The target was Alba, a DNA/RNA-binding protein from Archaea. Its site was a helical surface with a hydrophobic strip of methionine, leucine and isoleucine side chains, bordered by polar and charged residues.

Target sequence: MQRSSPPNHIFVGKKPVMSYAMSALIQLTQAGEIVVKARGMAISRAVDVAEIVTKRLGNGAFSVKDIRIGTEVVGEGSETRNVSSIEIVVGK

The starting minibinder, 65 residues long: SSPAERLEERGQKKFIDTPEFKRMLARFFEENKGKGLGARELHRKLMRPFMRHFRPWARRYLAAQ

Everything said here about structures and binding comes from computational prediction, with nothing measured. Each step applied mutations to the template, meaning the best design up to that point.

Step 1 was D17W in binder helix 1, where the aspartate formed a salt bridge with target R56. Predicted affinity was much lower, and the mutation was dropped. No reliable pose emerged to explain why. The negative charge was gone, but the trouble may simply have been fitting a bulky indole at this polar edge.

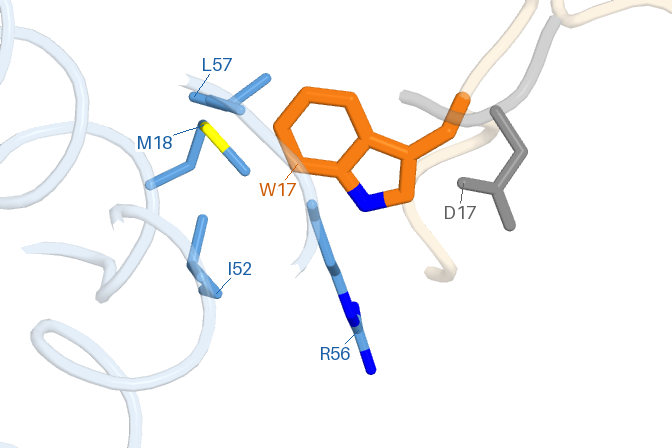
D17W near target M18, I52, R56 and L57, with the old side chain gray, the new one orange and target residues blue. Here and below, any dashes link polar atoms that lie close in one sampled model; the text goes by what most predictions agree on, which may be fewer bonds.

Step 2 combined I16E/K35N. I16 in helix 1 lay against target M18, R56 and L57, while the loop residue K35 only grazed target Q30. The variant was expected to be a far weaker binder and was discarded. It could not be placed with confidence. Putting a carboxylate in a largely greasy spot seemed the likelier cause, although neither mutation was tested alone.

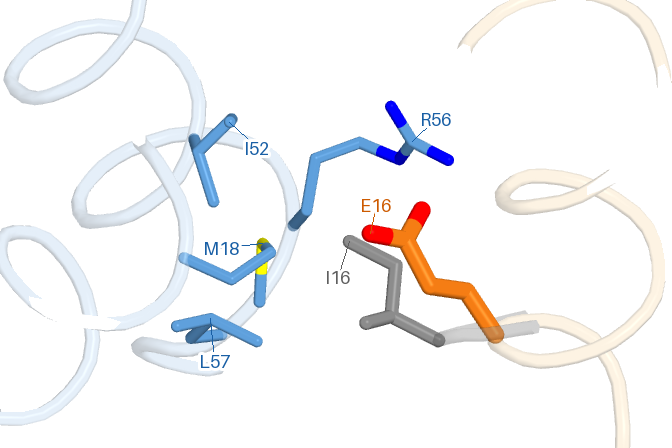
An overlay of I16E beside target M18, I52, R56 and L57.

Q12R/F29S/L42I, step 3, altered all three helices. Q12 had touched target M18, F29 had covered target L25, I26 and T29, and L42 had met target S23 and I26. The set was predicted to diminish binding greatly, so the starting design remained the template. The binding mode became uncertain. Serine could hardly replace the nonpolar surface of a phenyl ring, but the other mutations may have contributed.

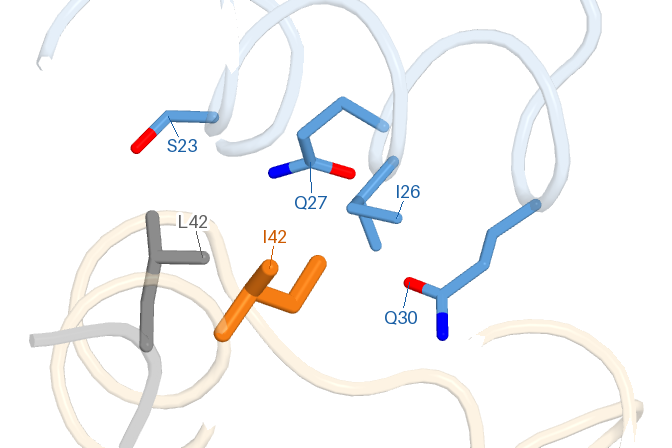
L42I with target S23, I26, Q27 and Q30.

Step 4 was Q12F/H43F. The glutamine in helix 1 rested on target M18, and the histidine in helix 3 had no lasting contact with Alba. Predicted affinity was much higher, and this became the template. F12 reached target M18 and M22, and F43 also met M22. The binder shifted: its E9 and K13 moved onto target M18 and its F28 onto target T29, while E9 gave up its packing and backbone hydrogen bond with target V17 and its salt bridge with target R45. Flexible methionines fit well against aromatic rings, which may have helped, but the gain could not be divided between the two mutations and the new pose.

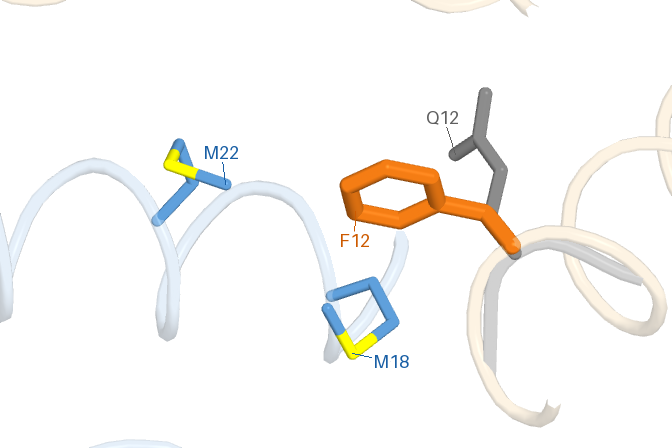
Q12F in an overlay, next to target M18 and M22.

In step 5, G11L/F12E/R40E replaced the ring lying on target M18 and M22, along with G11 in helix 1 and R40 in helix 3, neither in steady contact. The trio was predicted to boost binding and was carried forward. E12 touched only target M18, and L11 and E40 stayed off the interface. As the pose moved again, binder K13 formed a salt bridge with target D48 and binder F21 met target M22. Binder E9 and K13 left target M18, binder L25 left target L57, and E9 ended up near the like-charged target D48. Leucine favors a helix more than glycine does, so a steadier helix 1 was one possible reason. Evidently position 12 did not need a ring.

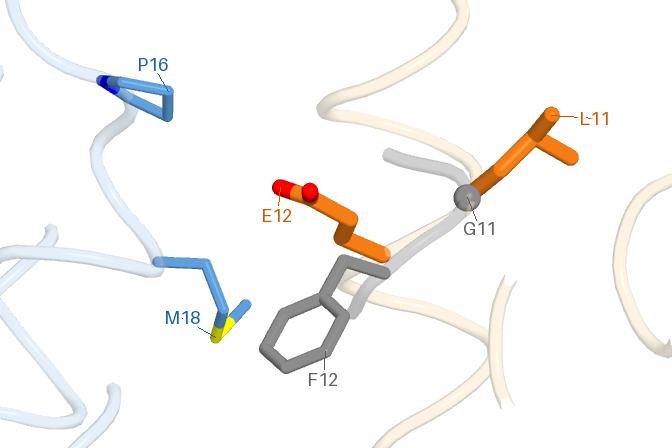
F12E and G11L in an overlay with target P16 and M18.

Step 6 introduced D17Y/A39L/L46I. D17 paired with target R56; in helix 3, A39 made a backbone hydrogen bond to target Q30 and L46 sat on target M22 and I26. A much weaker binder was expected, and the template stood. Without a dependable pose, the suspects were another aromatic at 17, crowding near target Q30, and a beta-branched side chain at 46.

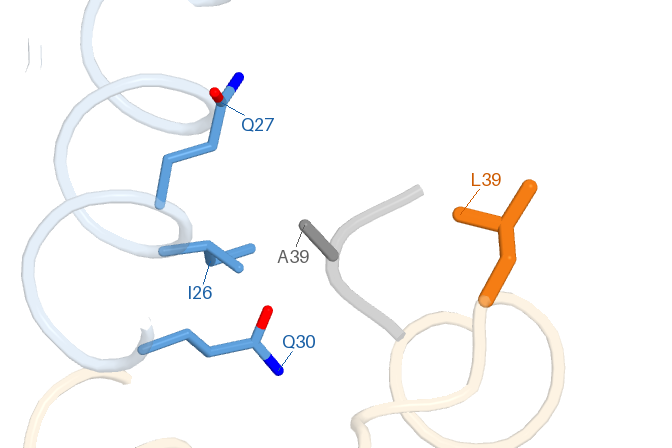
An overlay of A39L near target I26, Q27 and Q30.

Step 7, E12N/L46F, changed the glutamate touching target M18 and the leucine spanning target M22 and I26. Predicted affinity fell far below the template's, and neither mutation was kept. N12 held its contact, but F46 reached only target M22, from which binder F21 and M47 pulled away. New contacts of binder L25 with target M22 and binder F29 with target I26 did not compensate. The larger ring probably disturbed the close fit around that methionine.

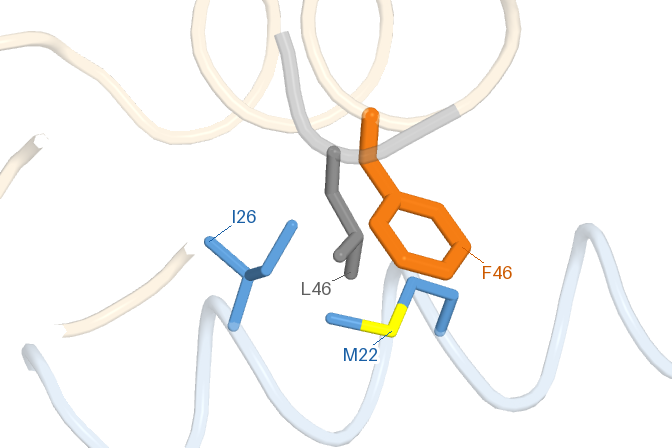
L46F alongside target M22 and I26.

P49V alone made up step 8. This proline lay within helix 3 and had no persistent contact with the target. The variant was expected to be a stronger binder and took over as the template. V49 also stayed clear of Alba, yet binder F29 gained contact with target I26 and binder M47 with target S19. Proline lacks the amide hydrogen needed for helical hydrogen bonding, so removing it plausibly let helix 3 present its interface residues better.

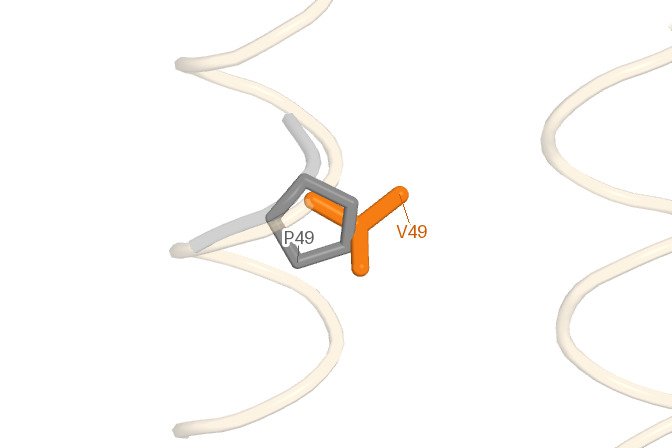
P49V, with no target residue near enough to be drawn.

Step 9 was I16V/G38H/F50R. I16 contacted target M18, R56 and L57, G38 in the loop brushed target Q30, and F50 in helix 3 lay over target M18 and M22. These mutations were predicted to diminish binding and were set aside. Each new residue kept the same partners, although binder E9 moved away from target V17 and D48. A smaller valine and a charged arginine may have covered the hydrophobic patch less well.

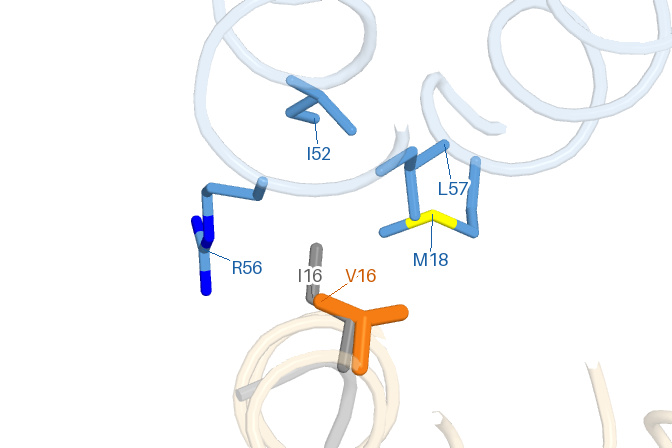
I16V among target M18, I52, R56 and L57.

Step 10 brought K13R/D17E/F29N. K13 had a salt bridge to target D48 and a backbone hydrogen bond to target R56, D17 paired with that same arginine, and F29 covered target L25, I26 and T29. Predicted affinity was much lower, leaving the template unchanged. Both salt bridges survived, but R13 lacked the hydrogen bond and N29 made no stable contact. Losing the ring was the most evident explanation, though the two conservative swaps could also have carried a cost.

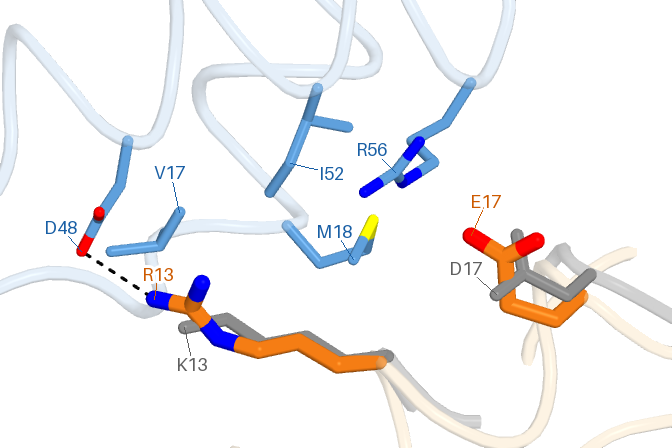
K13R and D17E with target V17, M18, D48, I52 and R56.

In step 11, K22V/F50L replaced a helix 2 lysine that scarcely reached target R56 and the phenylalanine on target M18 and M22. The pair was predicted to diminish binding sharply and was rejected. No trustworthy pose was obtained. Since K22 was peripheral, poorer coverage of the methionines was a reasonable guess, although valine might also have destabilized helix 2.

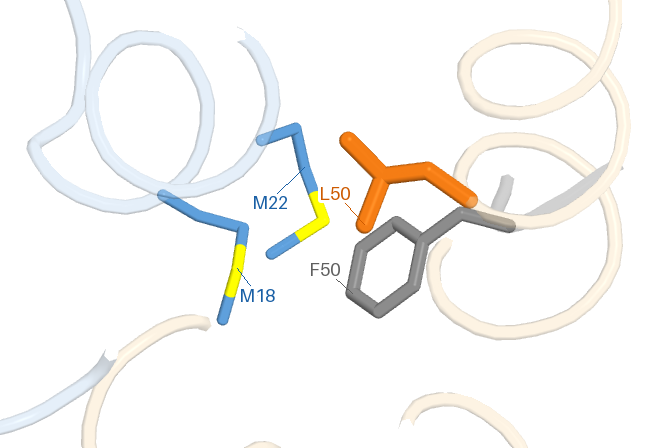
F50L beside target M18 and M22.

Step 12 was E12Q/G38S, at the glutamate on target M18 and the loop glycine skimming target Q30. Predicted affinity was essentially unchanged, and the template was retained. Q12 and S38 made the same contacts as their predecessors, suggesting that the charge at 12 mattered little and that the loop had room for a small side chain.

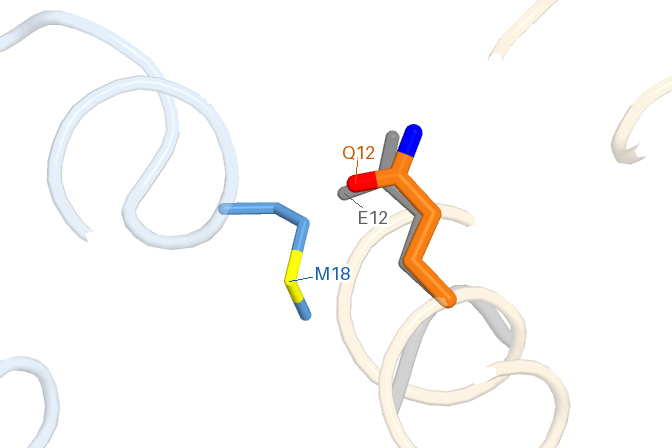
E12Q next to target M18.

F29A/A39K/L46Y followed in step 13. F29 had lain across target L25, I26 and T29, A39 had its backbone hydrogen bond to target Q30, and L46 had bridged target M22 and I26. This was expected to be a far weaker binder and went no further. The complex could not be modelled convincingly. Stripping nonpolar surface from one side of target I26 while adding bulk on another may have spoiled the fit.

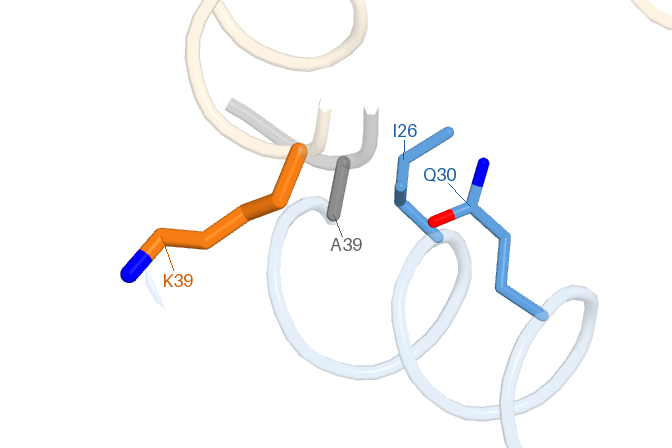
A39K in an overlay with target I26 and Q30.

Step 14, L42F/L46Y, enlarged two helix 3 leucines, both touching target I26 and the second also target M22. Predicted affinity dropped steeply, so the leucines stayed. F42 still met target I26, now joined by binder F43, but Y46 touched only target M22. Binder F21 and M47 lost that methionine, and M47 also lost target S19. The resemblance to step 7 suggested that a ring at 46 displaced its neighbors.

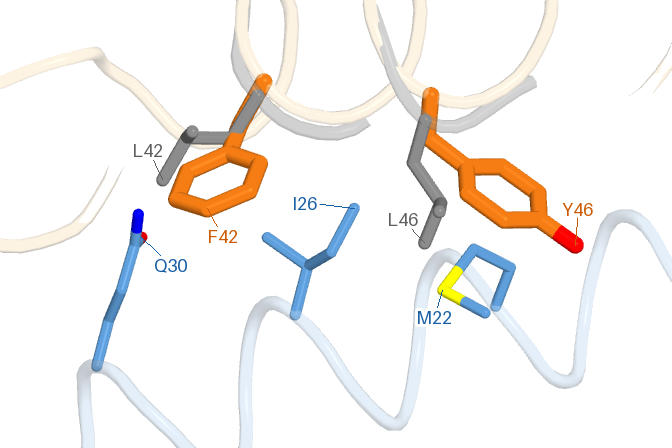
L46Y and L42F with target M22, I26 and Q30.

Step 15 was F21Y/L46M. F21 in helix 2 nestled against target M22 and L57, and L46 against target M22 and I26. The combination was predicted to diminish binding severely and was not adopted. Both new residues kept the same partners, so the contacts did not explain the loss. Burying a hydroxyl at 21 or ordering a more flexible chain at 46 might have been responsible.

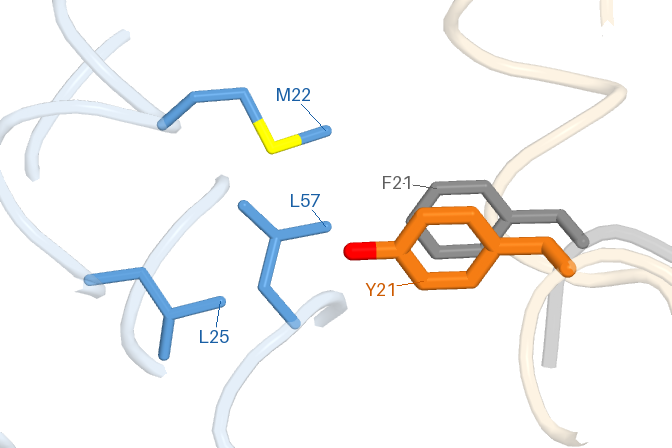
F21Y near target M22, L25 and L57.

In step 16, D17Q/F43H changed the aspartate paired with target R56 and the ring that by now lay on target S19, M22 and S23. The variant was expected to bind about as well as the template, which stayed in place. Q17 leaned on target R56, while H43 hydrogen bonded to target S19, including its backbone, and still touched M22 and S23. The backbone hydrogen bonds from binder K13 to target R56 and binder A39 to target Q30 disappeared. Either the new polar contacts offset the losses, or neither the salt bridge nor the phenyl ring was essential here.

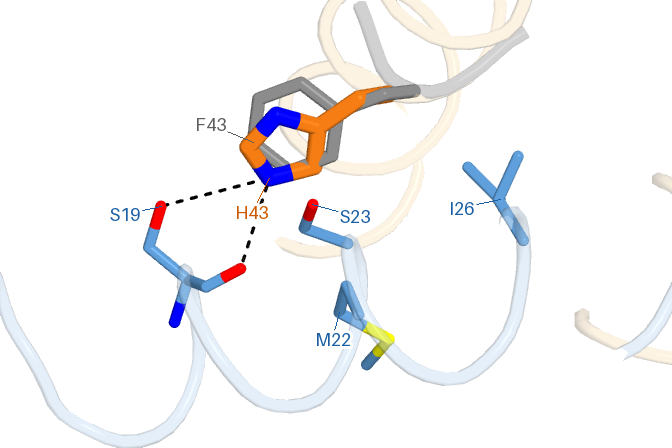
F43H with target S19, M22, S23 and I26.

Step 17 tested L37F/F43L. L37 in the loop made a backbone hydrogen bond to target Q30, and F43 contacted target S19, M22 and S23. Predicted affinity stayed about level, and the mutations were not taken up. F37 only grazed target Q30, and binder A39 lost its hydrogen bond there too, while L43 settled on target M22, S23 and I26. Position 43 appeared adaptable, and the loop's hydrogen bonds seemed replaceable.

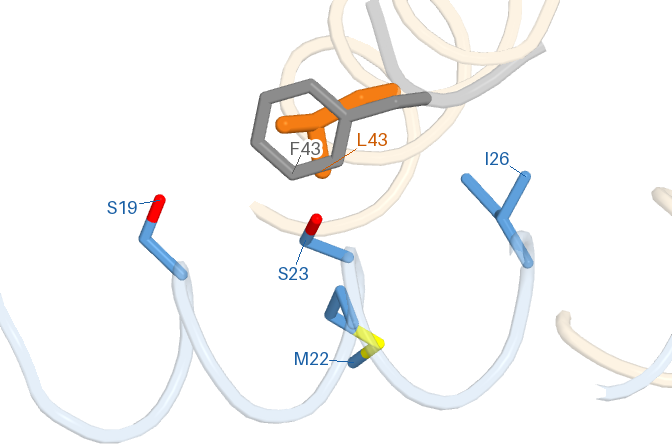
F43L against target S19, M22, S23 and I26.

The best design was therefore the template from step 8, carrying G11L/Q12E/R40E/H43F/P49V. Its predicted affinity was much higher than that of the starting design, and its interface was modelled with confidence.

Final sequence: SSPAERLEERLEKKFIDTPEFKRMLARFFEENKGKGLGAEELFRKLMRVFMRHFRPWARRYLAAQ

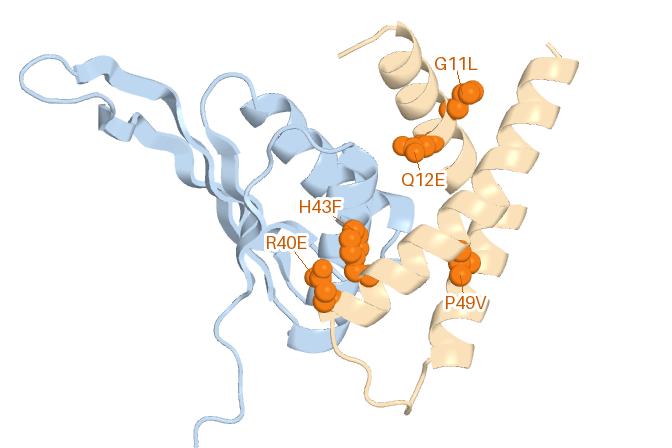
The whole final complex, with the target pale blue, the binder pale orange and side chains that differ from the start as orange spheres.

Overall, the predictions favored a closely fitted hydrophobic face over target M18, M22, L25, I26 and L57. On the binder, that meant aliphatic side chains at I16, L42 and L46 and phenyl rings at F21, F29 and F50, supported by L25 and M47. Every variant that altered one of those six had lower predicted affinity, most repeatedly at 46 and 29, although each carried other mutations too. At the rim, binder K13 and D17 paired with target D48 and R56, and the loop backbone met target Q30. There was more freedom at binder position 12 (glutamate or glutamine) and 43 (phenylalanine, histidine or leucine), and glutamine was tolerated at 17 alongside H43. Away from the interface, the predictions favored removing the proline from helix 3, and possibly the glycine from helix 1. They argued against aromatics at 17 or 46, charges at 16 or 50, and small or polar residues at 29.